Designing a helical minibinder against a Borreliaceae plasmid partition protein

How does a small protein grip a surface crowded with charge? This site on a plasmid partition protein from Borreliaceae is mostly helical, with tyrosines and aliphatic side chains scattered among lysines, glutamates and an arginine. Charged groups are costly to take out of water, so a binder has to cover the nonpolar surface while leaving those charges either solvated or paired.

Target sequence: MKSNKKIEIVKRVELNGNEIKKNRESRYLKLKEKLKILIKEESYNKIETARILKEINDNKYYVIDKYKSFDHFIKDYNMAKTTVYRYMKLAIGIDSGKINYELILKKGIYYAIQILENNGCISSPKNILNRSFNIKIKDEKSFDFYKSNTNFTSFLLKELYYNNQELLTNIKNKYNNFKNKK

Starting binder, 63 residues: STLYELMEKELNVAIKHHFREMQRYAAELARGGDKEVVKEKKREEHERHRQEMRAIFAKYRNQ

Here is the predicted structure of the unmutated complex.
């Protein structure tokens, strides 16, 4: 009699333990699914925010509320200035076809911003500093080509630096070998 | 298929439809279409796409 009750109690404890473990695993799987959905929706919300900010800025809609500038508008909304301009760069990239929605939703916005900045897409308005330096080009034909095409020359140097490091490195090695032969 | 995988398939279809429509409007402009008419078509498509994406997320968020 007493040994039979002891066996029944042990079986009930084992069944409860297995049920608790199964319930924990089921809850975890449901939370993982919800987390994935929410993360992807948050990435889309950032894209939508970027498009809204770009439209407000491009059409100067902030003047309707008497804001003197877009910067005053974003400050009043407690948005970080750097974040806002990065979001607008995303919107420009999406609109120009330089970046795909699927990429942003799959990889996140920071990866997409890095691609846009590396591919020479439209710079943030705060990065419009004109910088120049002087170089001497002794060969007349190449001088005429680069001087006559200054916007292309600027683009070429940025393109090599961000998007064709292999070629840039090969050219640099060739220059170093030429210099050392002297 | 999981709920996330089903949502991802719907999102991808919606995004591909959106890019196809935007390509159509770019081609219309290249063929000499009215710049202001094409601009309004693009604005309308962005709003249609926004509503479609929000509907998809709402559908799966509340499951």
């Amino acid at each position: 009699m007493k040994s039979n009750k002891k066996i029944e109690i042990v079986k009930r404890v084992e069944l409860n333990g297995n049920e608790i473990k199964k319930n924990r695993e089921s809850r975890y799987l449901k939370l993982k699914e919800k987390l994935k959905i929410l993360i992807k929706e948050e990435s889309y919300n950032k894209i939508e925010t970027a498009r809204i900010l770009k439209e407000i800025n491009d059409n100067k809609y902030y003047v309707i509320d008497k804001y003197k500038s877009f910067d005053h508008f974003i400050k009043d909304y407690n948005m970080a200035k750097t974040t806002v301009y990065r979001y607008m760069k995303l919107a420009i990239g999406i609109d120009s076809g330089k970046i795909n929605y699927e990429l942003i939703l799959k990889k996140g916005i920071y990866y997409a911003i890095q691609i846009l900045e590396n591919n020479g897409c439209i710079s943030s308005p705060k990065n419009i500093l004109n910088r120049s330096f002087n170089i001497k080009i002794k060969d007349e034909k190449s001088f005429d080509f680069y001087k006559s095409n200054t916007n292309f020359t600027s683009f070429l140097l940025k393109e090599l630096y961000y998007n064709n490091q292999e070629l840039l490195t090969n050219i640099k090695n060739k220059y170093n070998n030429f210099k050392n032969k002297k | 298929s999981t709920l996330y995988e089903l949502m991802e398939k719907e999102l991808n279809v919606a995004i591909k439809h959106h890019f196809r429509e935007m390509q159509r409007y770019a081609a219309e402009l290249a063929r000499g279409g009215d710049k202001e008419v094409v601009k309004e078509k693009k604005r309308e498509e962005h709003e249609r796409h926004r509503q479609e994406m929000r509907a998809i997320f709402a559908k799966y968020r509340n499951q």

The binder meets the target with two helices. Each step mutates the baseline, meaning the best design so far, and is judged against it. All structures and binding effects here are computed, not measured.

1. Let's talk about Y4Q. In the binder's first helix, Y4 lies against target K36, I37 and K40, with a hydrogen bond to K40 and a backbone hydrogen bond to target E33. The mutation is predicted to hurt binding, so the baseline stands. Q4 keeps only the contact with target K36, and binder L11 loses target K40. Glutamine can form hydrogen bonds, but probably cannot replace the ring's broad packing surface.

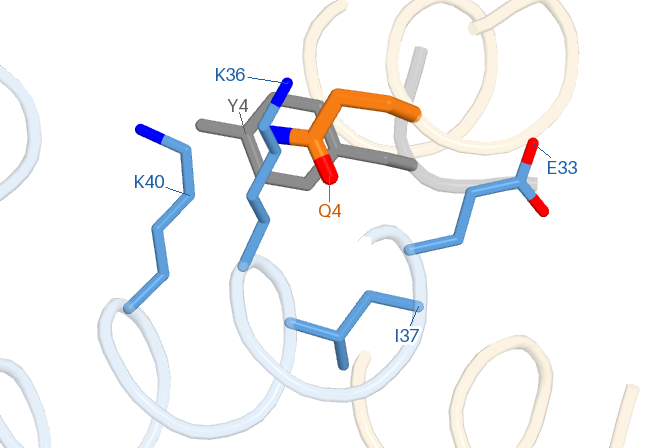
Y4Q beside target E33, K36, I37 and K40, with the old side chain gray, the new one orange and target residues blue. The close-ups each come from a single predicted structure, whose polar contacts are dashed; the text follows the consensus of the predictions, so the two can differ.

2. T2K+Y4E changes a loop residue that grazes target E33, along with the tyrosine spanning target E33, K36, I37 and K40. With this variant, binding is expected to decrease relative to the baseline, which stays. No reliable bound arrangement emerges, so contacts cannot explain the result. Losing the ring is a plausible cause, but the two mutations are not separated.

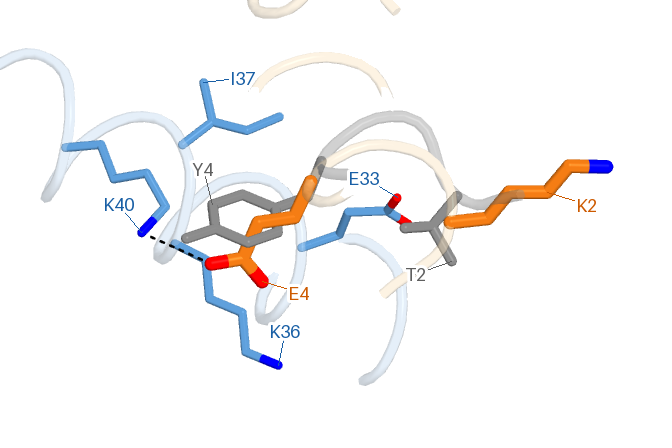
T2K+Y4E with target E33, K36, I37 and K40.

3. Next is H46Y+H49Q, in the second helix, where H46 hydrogen-bonds to target R51 and H49 rests on target Y101. Predicted affinity improves, and the pair enters the baseline. Y46 lies against both R51 and Y101 of the target, while Q49 keeps the Y101 contact. The larger ring may help by spanning two flat groups, a guanidinium and a phenol, although neither mutation can be credited alone.

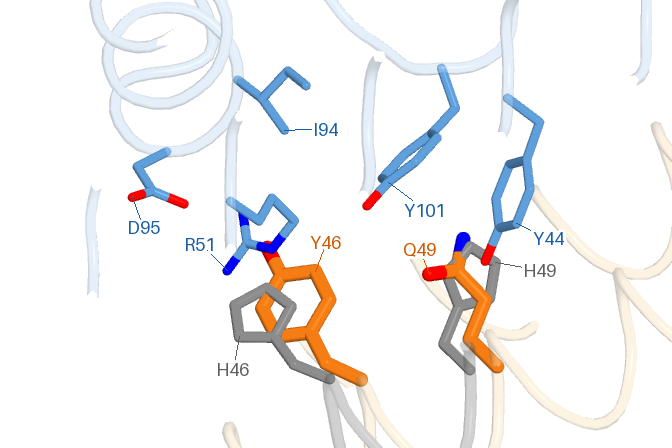
H46Y+H49Q with target Y44, R51, I94, D95 and Y101.

4. I15L+E44R+Q51A alters I15, which touches target Y101 and E102, and two second-helix residues with no steady target contact. This binder is a stronger predicted hit than the baseline, and all three mutations carry forward. L15 keeps the same partners, R44 and A51 remain unengaged, and binder Q49 gains a hydrogen bond to target Y44. Leucine may fit better, or the mutations may favor the helices, since each new residue is a good helix former. The contacts do not settle which.

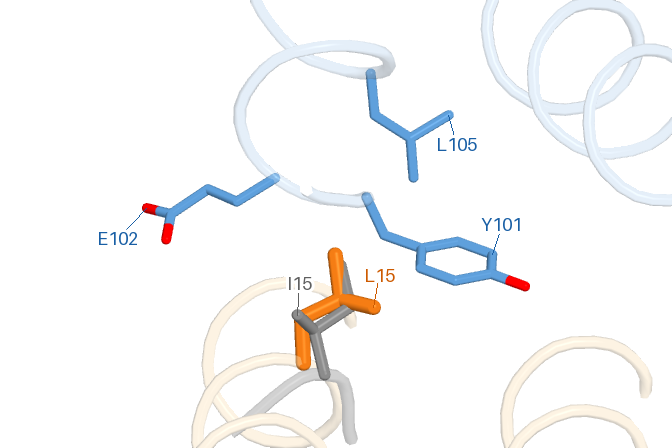
I15L with target Y101, E102 and L105.

5. Let's turn to M7H+Y46D. M7 sits against target I37 and K40, and Y46 against target R51 and Y101. The pair is predicted to hurt binding greatly and is dropped. H7 reaches only I37, while D46 forms a salt bridge to R51 but leaves Y101. Binder L3 picks up target I37 as Y4 loses it, and Q49 loses its bond to target Y44. The new ion pair apparently cannot repay the lost packing.

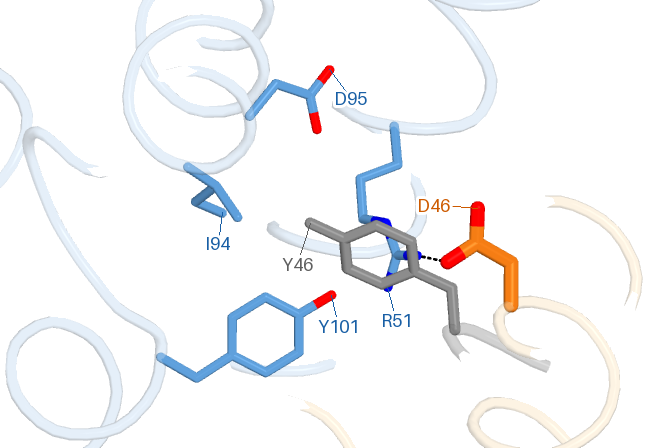
Y46D with target R51, I94, D95 and Y101.

6. Y4E+Y46S replaces two rings, one at target E33, K36, I37 and K40, the other at target R51 and Y101. Binding is expected to fall far below the baseline, which is retained. E4 touches target K36 and forms a salt bridge to K40, but S46 finds no steady partner. Binder L11, L15 and Q49 also lose packing, although binder Y60 gains target I37. Removing both rings seems to loosen the interface well beyond the mutated positions.

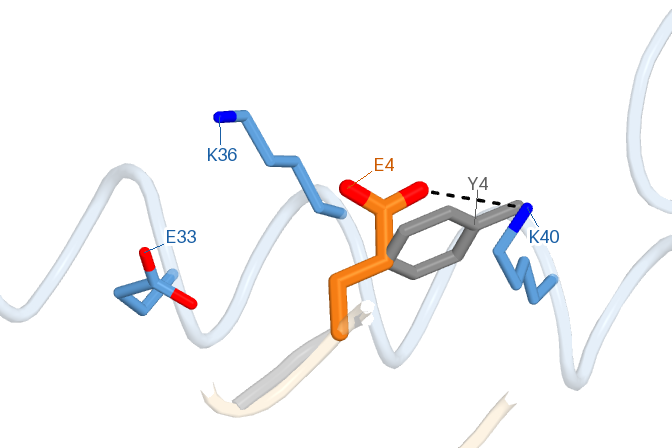
Y4E with target E33, K36 and K40, the old binder overlaid on the new pose.

7. Next is F19R, at a first-helix position with no lasting target contact. Predicted affinity improves, and R19 joins the baseline. It forms a salt bridge with target E102, the likely source of the gain from this single mutation. Unlike the ion pairs in steps 5 and 6, this one costs no existing packing against the target.

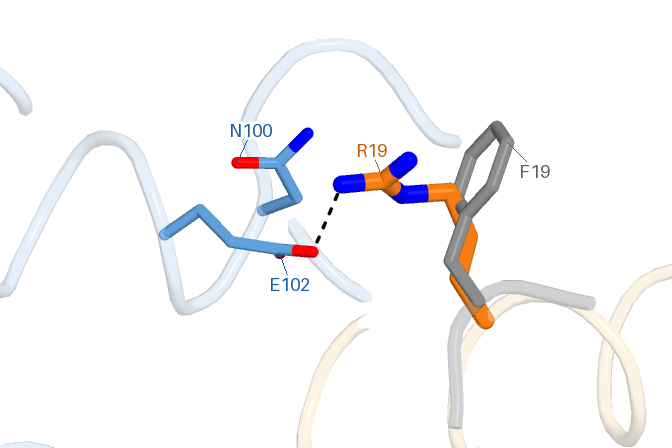
F19R with target N100 and E102.

8. L15F enlarges the leucine lying against target Y101 and E102. This binder is a far weaker predicted hit than the baseline, so leucine stays. F15 keeps both partners and adds target L105, but binder Q49 loses its hydrogen bond to target Y44. The rigid ring may disturb how the neighboring helix sits. Touching more residues need not mean fitting better.

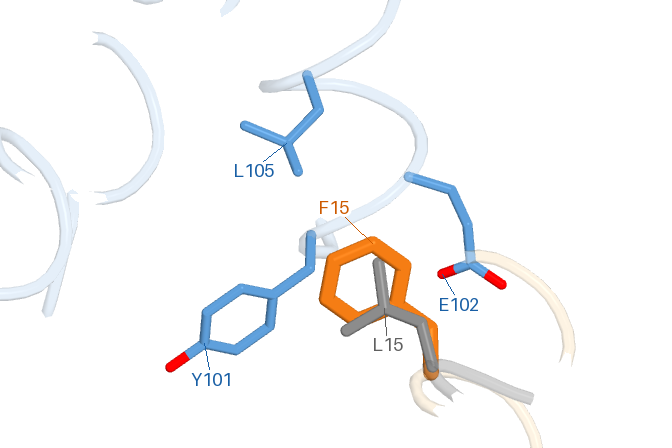
L15F with target Y101, E102 and L105.

9. Let's look at L15M+Y46V+R61E. L15 meets target Y101 and E102, Y46 meets target R51 and Y101, and R61, late in the second helix, touches target L38 and pairs with E41. The combination is predicted to hurt binding severely and is discarded. M15 adds target L105, V46 only brushes target R51, and E61 puts a negative charge beside target E41. The hydrogen bond from binder Q49 moves from target Y44 to R51. Repulsion and lost ring packing are both plausible causes.

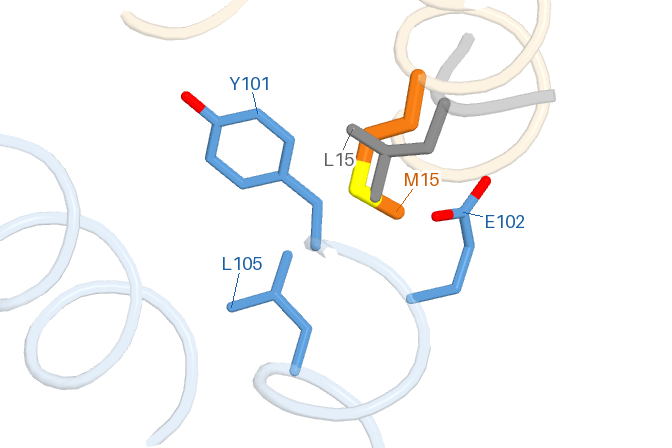
L15M with target Y101, E102 and L105.

10. In T2S+Y4F+Y46R, the outgoing T2 touches target E33, Y4 holds the patch from target E33 to K40, and Y46 spans target R51 and Y101. Binding is expected to decrease sharply, and the baseline stands. The binder shifts on the target, and none of the new residues makes steady contact. Binder L15 also loses target Y101, and Q49 its bond to target Y44. The missing hydroxyl at position 4, or an arginine placed near target R51, could be responsible, but the shift obscures the cause.

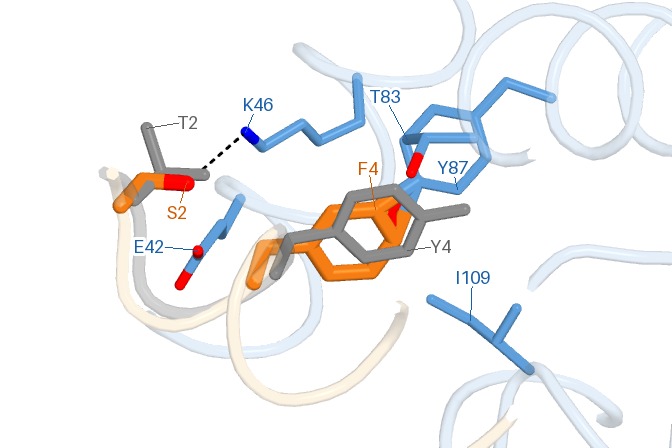
T2S+Y4F with target E42, K46, T83, Y87 and I109, the old binder overlaid on the new pose.

11. Next is R61V, replacing the arginine that touches target L38 and pairs with target E41. Predicted affinity worsens, so arginine stays. V61 still meets L38, but the salt bridge is gone, as is the bond from binder Q49 to target Y44. This suggests that nonpolar contact alone does not replace the positive charge here.

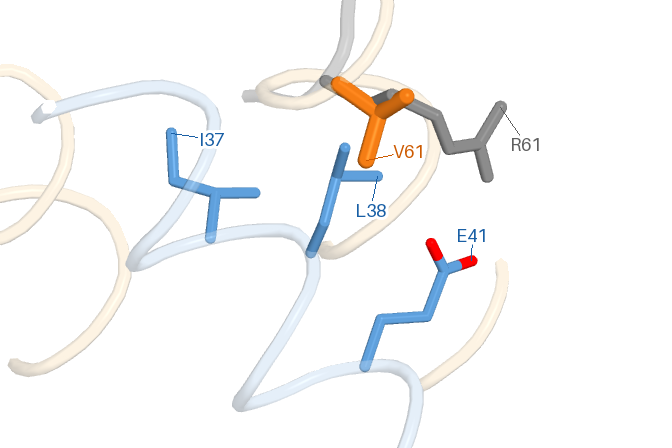
R61V with target I37, L38 and E41.

12. Q49V+M53L+R61Y reworks the second helix. Q49 bonds to target Y44 and touches Y101, M53 rests on target Y44, and R61 engages target L38 and E41. This binder is a much weaker predicted hit and is set aside. V49 scarcely reaches target Y101, L53 touches both target tyrosines, and Y61 lies against target K34 and L38. The added packing probably fails to make up for the lost hydrogen bond and salt bridge.

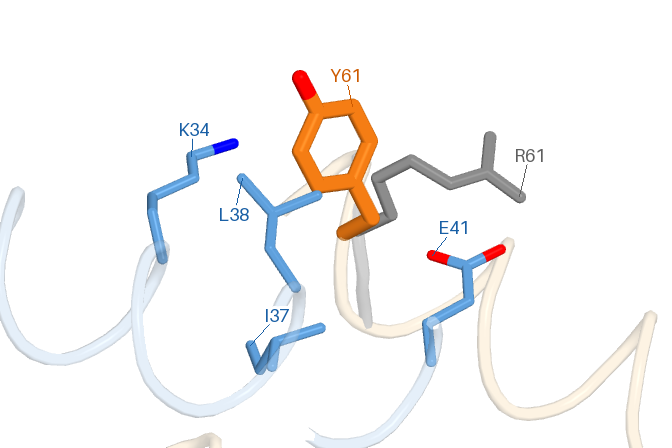
R61Y with target K34, I37, L38 and E41.

13. Let's talk about F57R. This second-helix phenylalanine nestles among target K40, E41 and Y44. The mutation is predicted to hurt binding greatly, and F57 is kept. The variant cannot be placed on the target with confidence, so there are no new contacts to read. The ring likely suits the tyrosine and the hydrocarbon stems of the charged residues, and a nearby glutamate does not appear to make this a place for arginine.

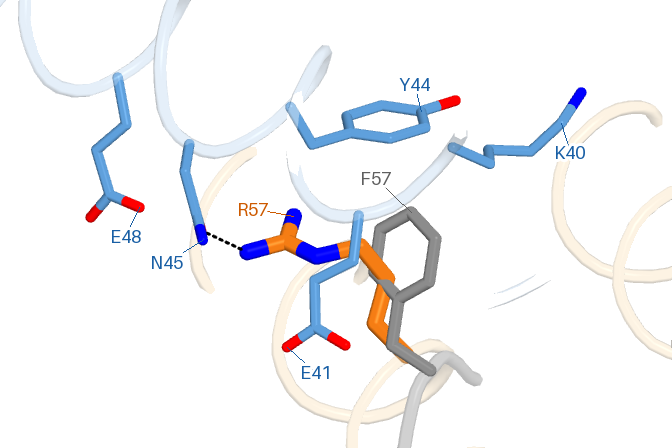
F57R with target K40, E41, Y44, N45 and E48.

14. Y4M+M7R+Y46W changes Y4 and M7, which share target I37 and K40, and Y46, which covers target R51 and Y101. Binding is expected to drop far below the baseline, and nothing carries forward. M4 touches only target E33 and K36, R7 has no steady partner, and W46 keeps both of its predecessor's contacts. Binder R54 gains a salt bridge to target E48, while T2 loses target E33 and R61 loses target L38. Uncovering I37 and K40 is the likelier problem, though tryptophan is not tested alone.

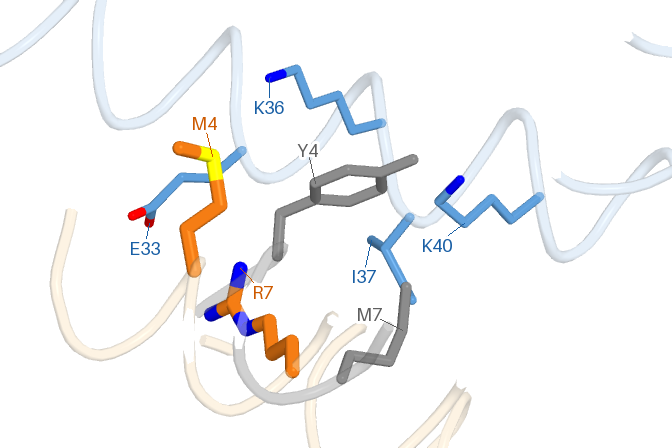
Y4M+M7R with target E33, K36, I37 and K40.

15. Next is L15F+Q49F. L15 touches target Y101 and E102, while Q49 touches target Y101 and bonds to Y44. Predicted affinity worsens greatly, and the baseline holds. F15 extends to target L105 and K106, and binder Y60 gains target I37. F49 stays against Y101 but has no side-chain group for the hydrogen bond. L15F alone is already costly in step 8, so the share due to Q49F is unclear.

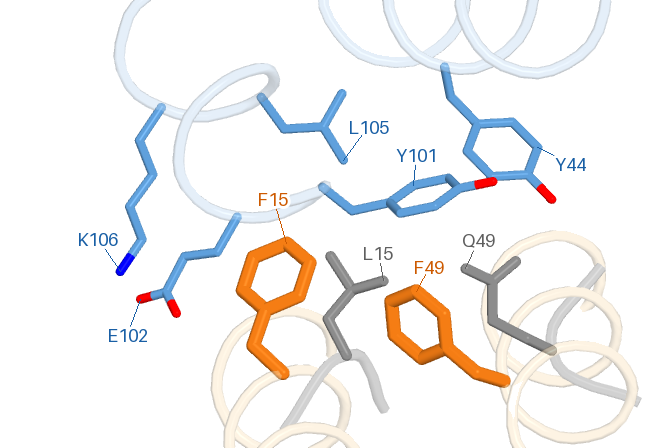
L15F+Q49F with target Y44, Y101, E102, L105 and K106.

The best design carries I15L+F19R+E44R+H46Y+H49Q+Q51A, from steps 3, 4 and 7. It is predicted to bind far better than the starting binder, and its interface is modelled with confidence.

Final sequence: STLYELMEKELNVALKHHRREMQRYAAELARGGDKEVVKEKKRREYERQRAEMRAIFAKYRNQ

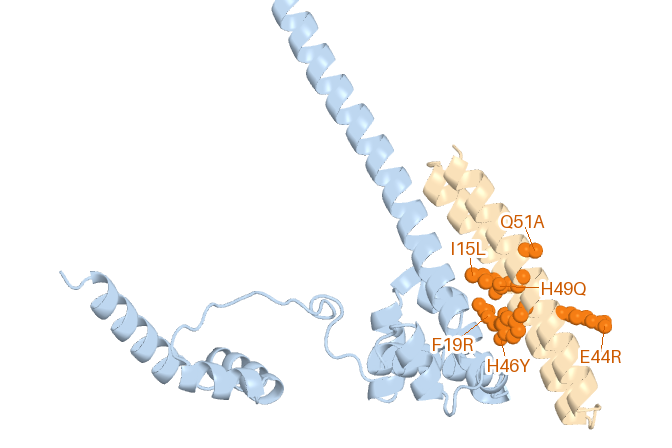
The final complex, with the target pale blue, the binder pale orange and side chains that differ from the start as orange spheres.

For this target, the predictions favor a core of aromatic packing with complementary charges around it. On the binder's first helix, that means tyrosine at position 4 and methionine at 7 over target I37 and K40, with E8 and L11 also engaging K40. Leucine at 15 meets target Y101 and E102, and arginine at 19 pairs with E102. On the second helix, they favor tyrosine at 46 across target R51 and Y101, glutamine at 49 for a hydrogen bond to target Y44, and phenylalanine at 57 against target K40, E41 and Y44. Binder M53 and R54 also cover target Y44, and arginine at 61 pairs with target E41.

The predictions disfavor phenylalanine at 15, losing the positive charge at 61, and replacing the rings at 4, 46 or 57 with small polar or charged side chains, though the evidence at 7, 46 and 49 comes only from combined mutations. A new salt bridge looks most useful where it adds to the packing already in place and removes none of it.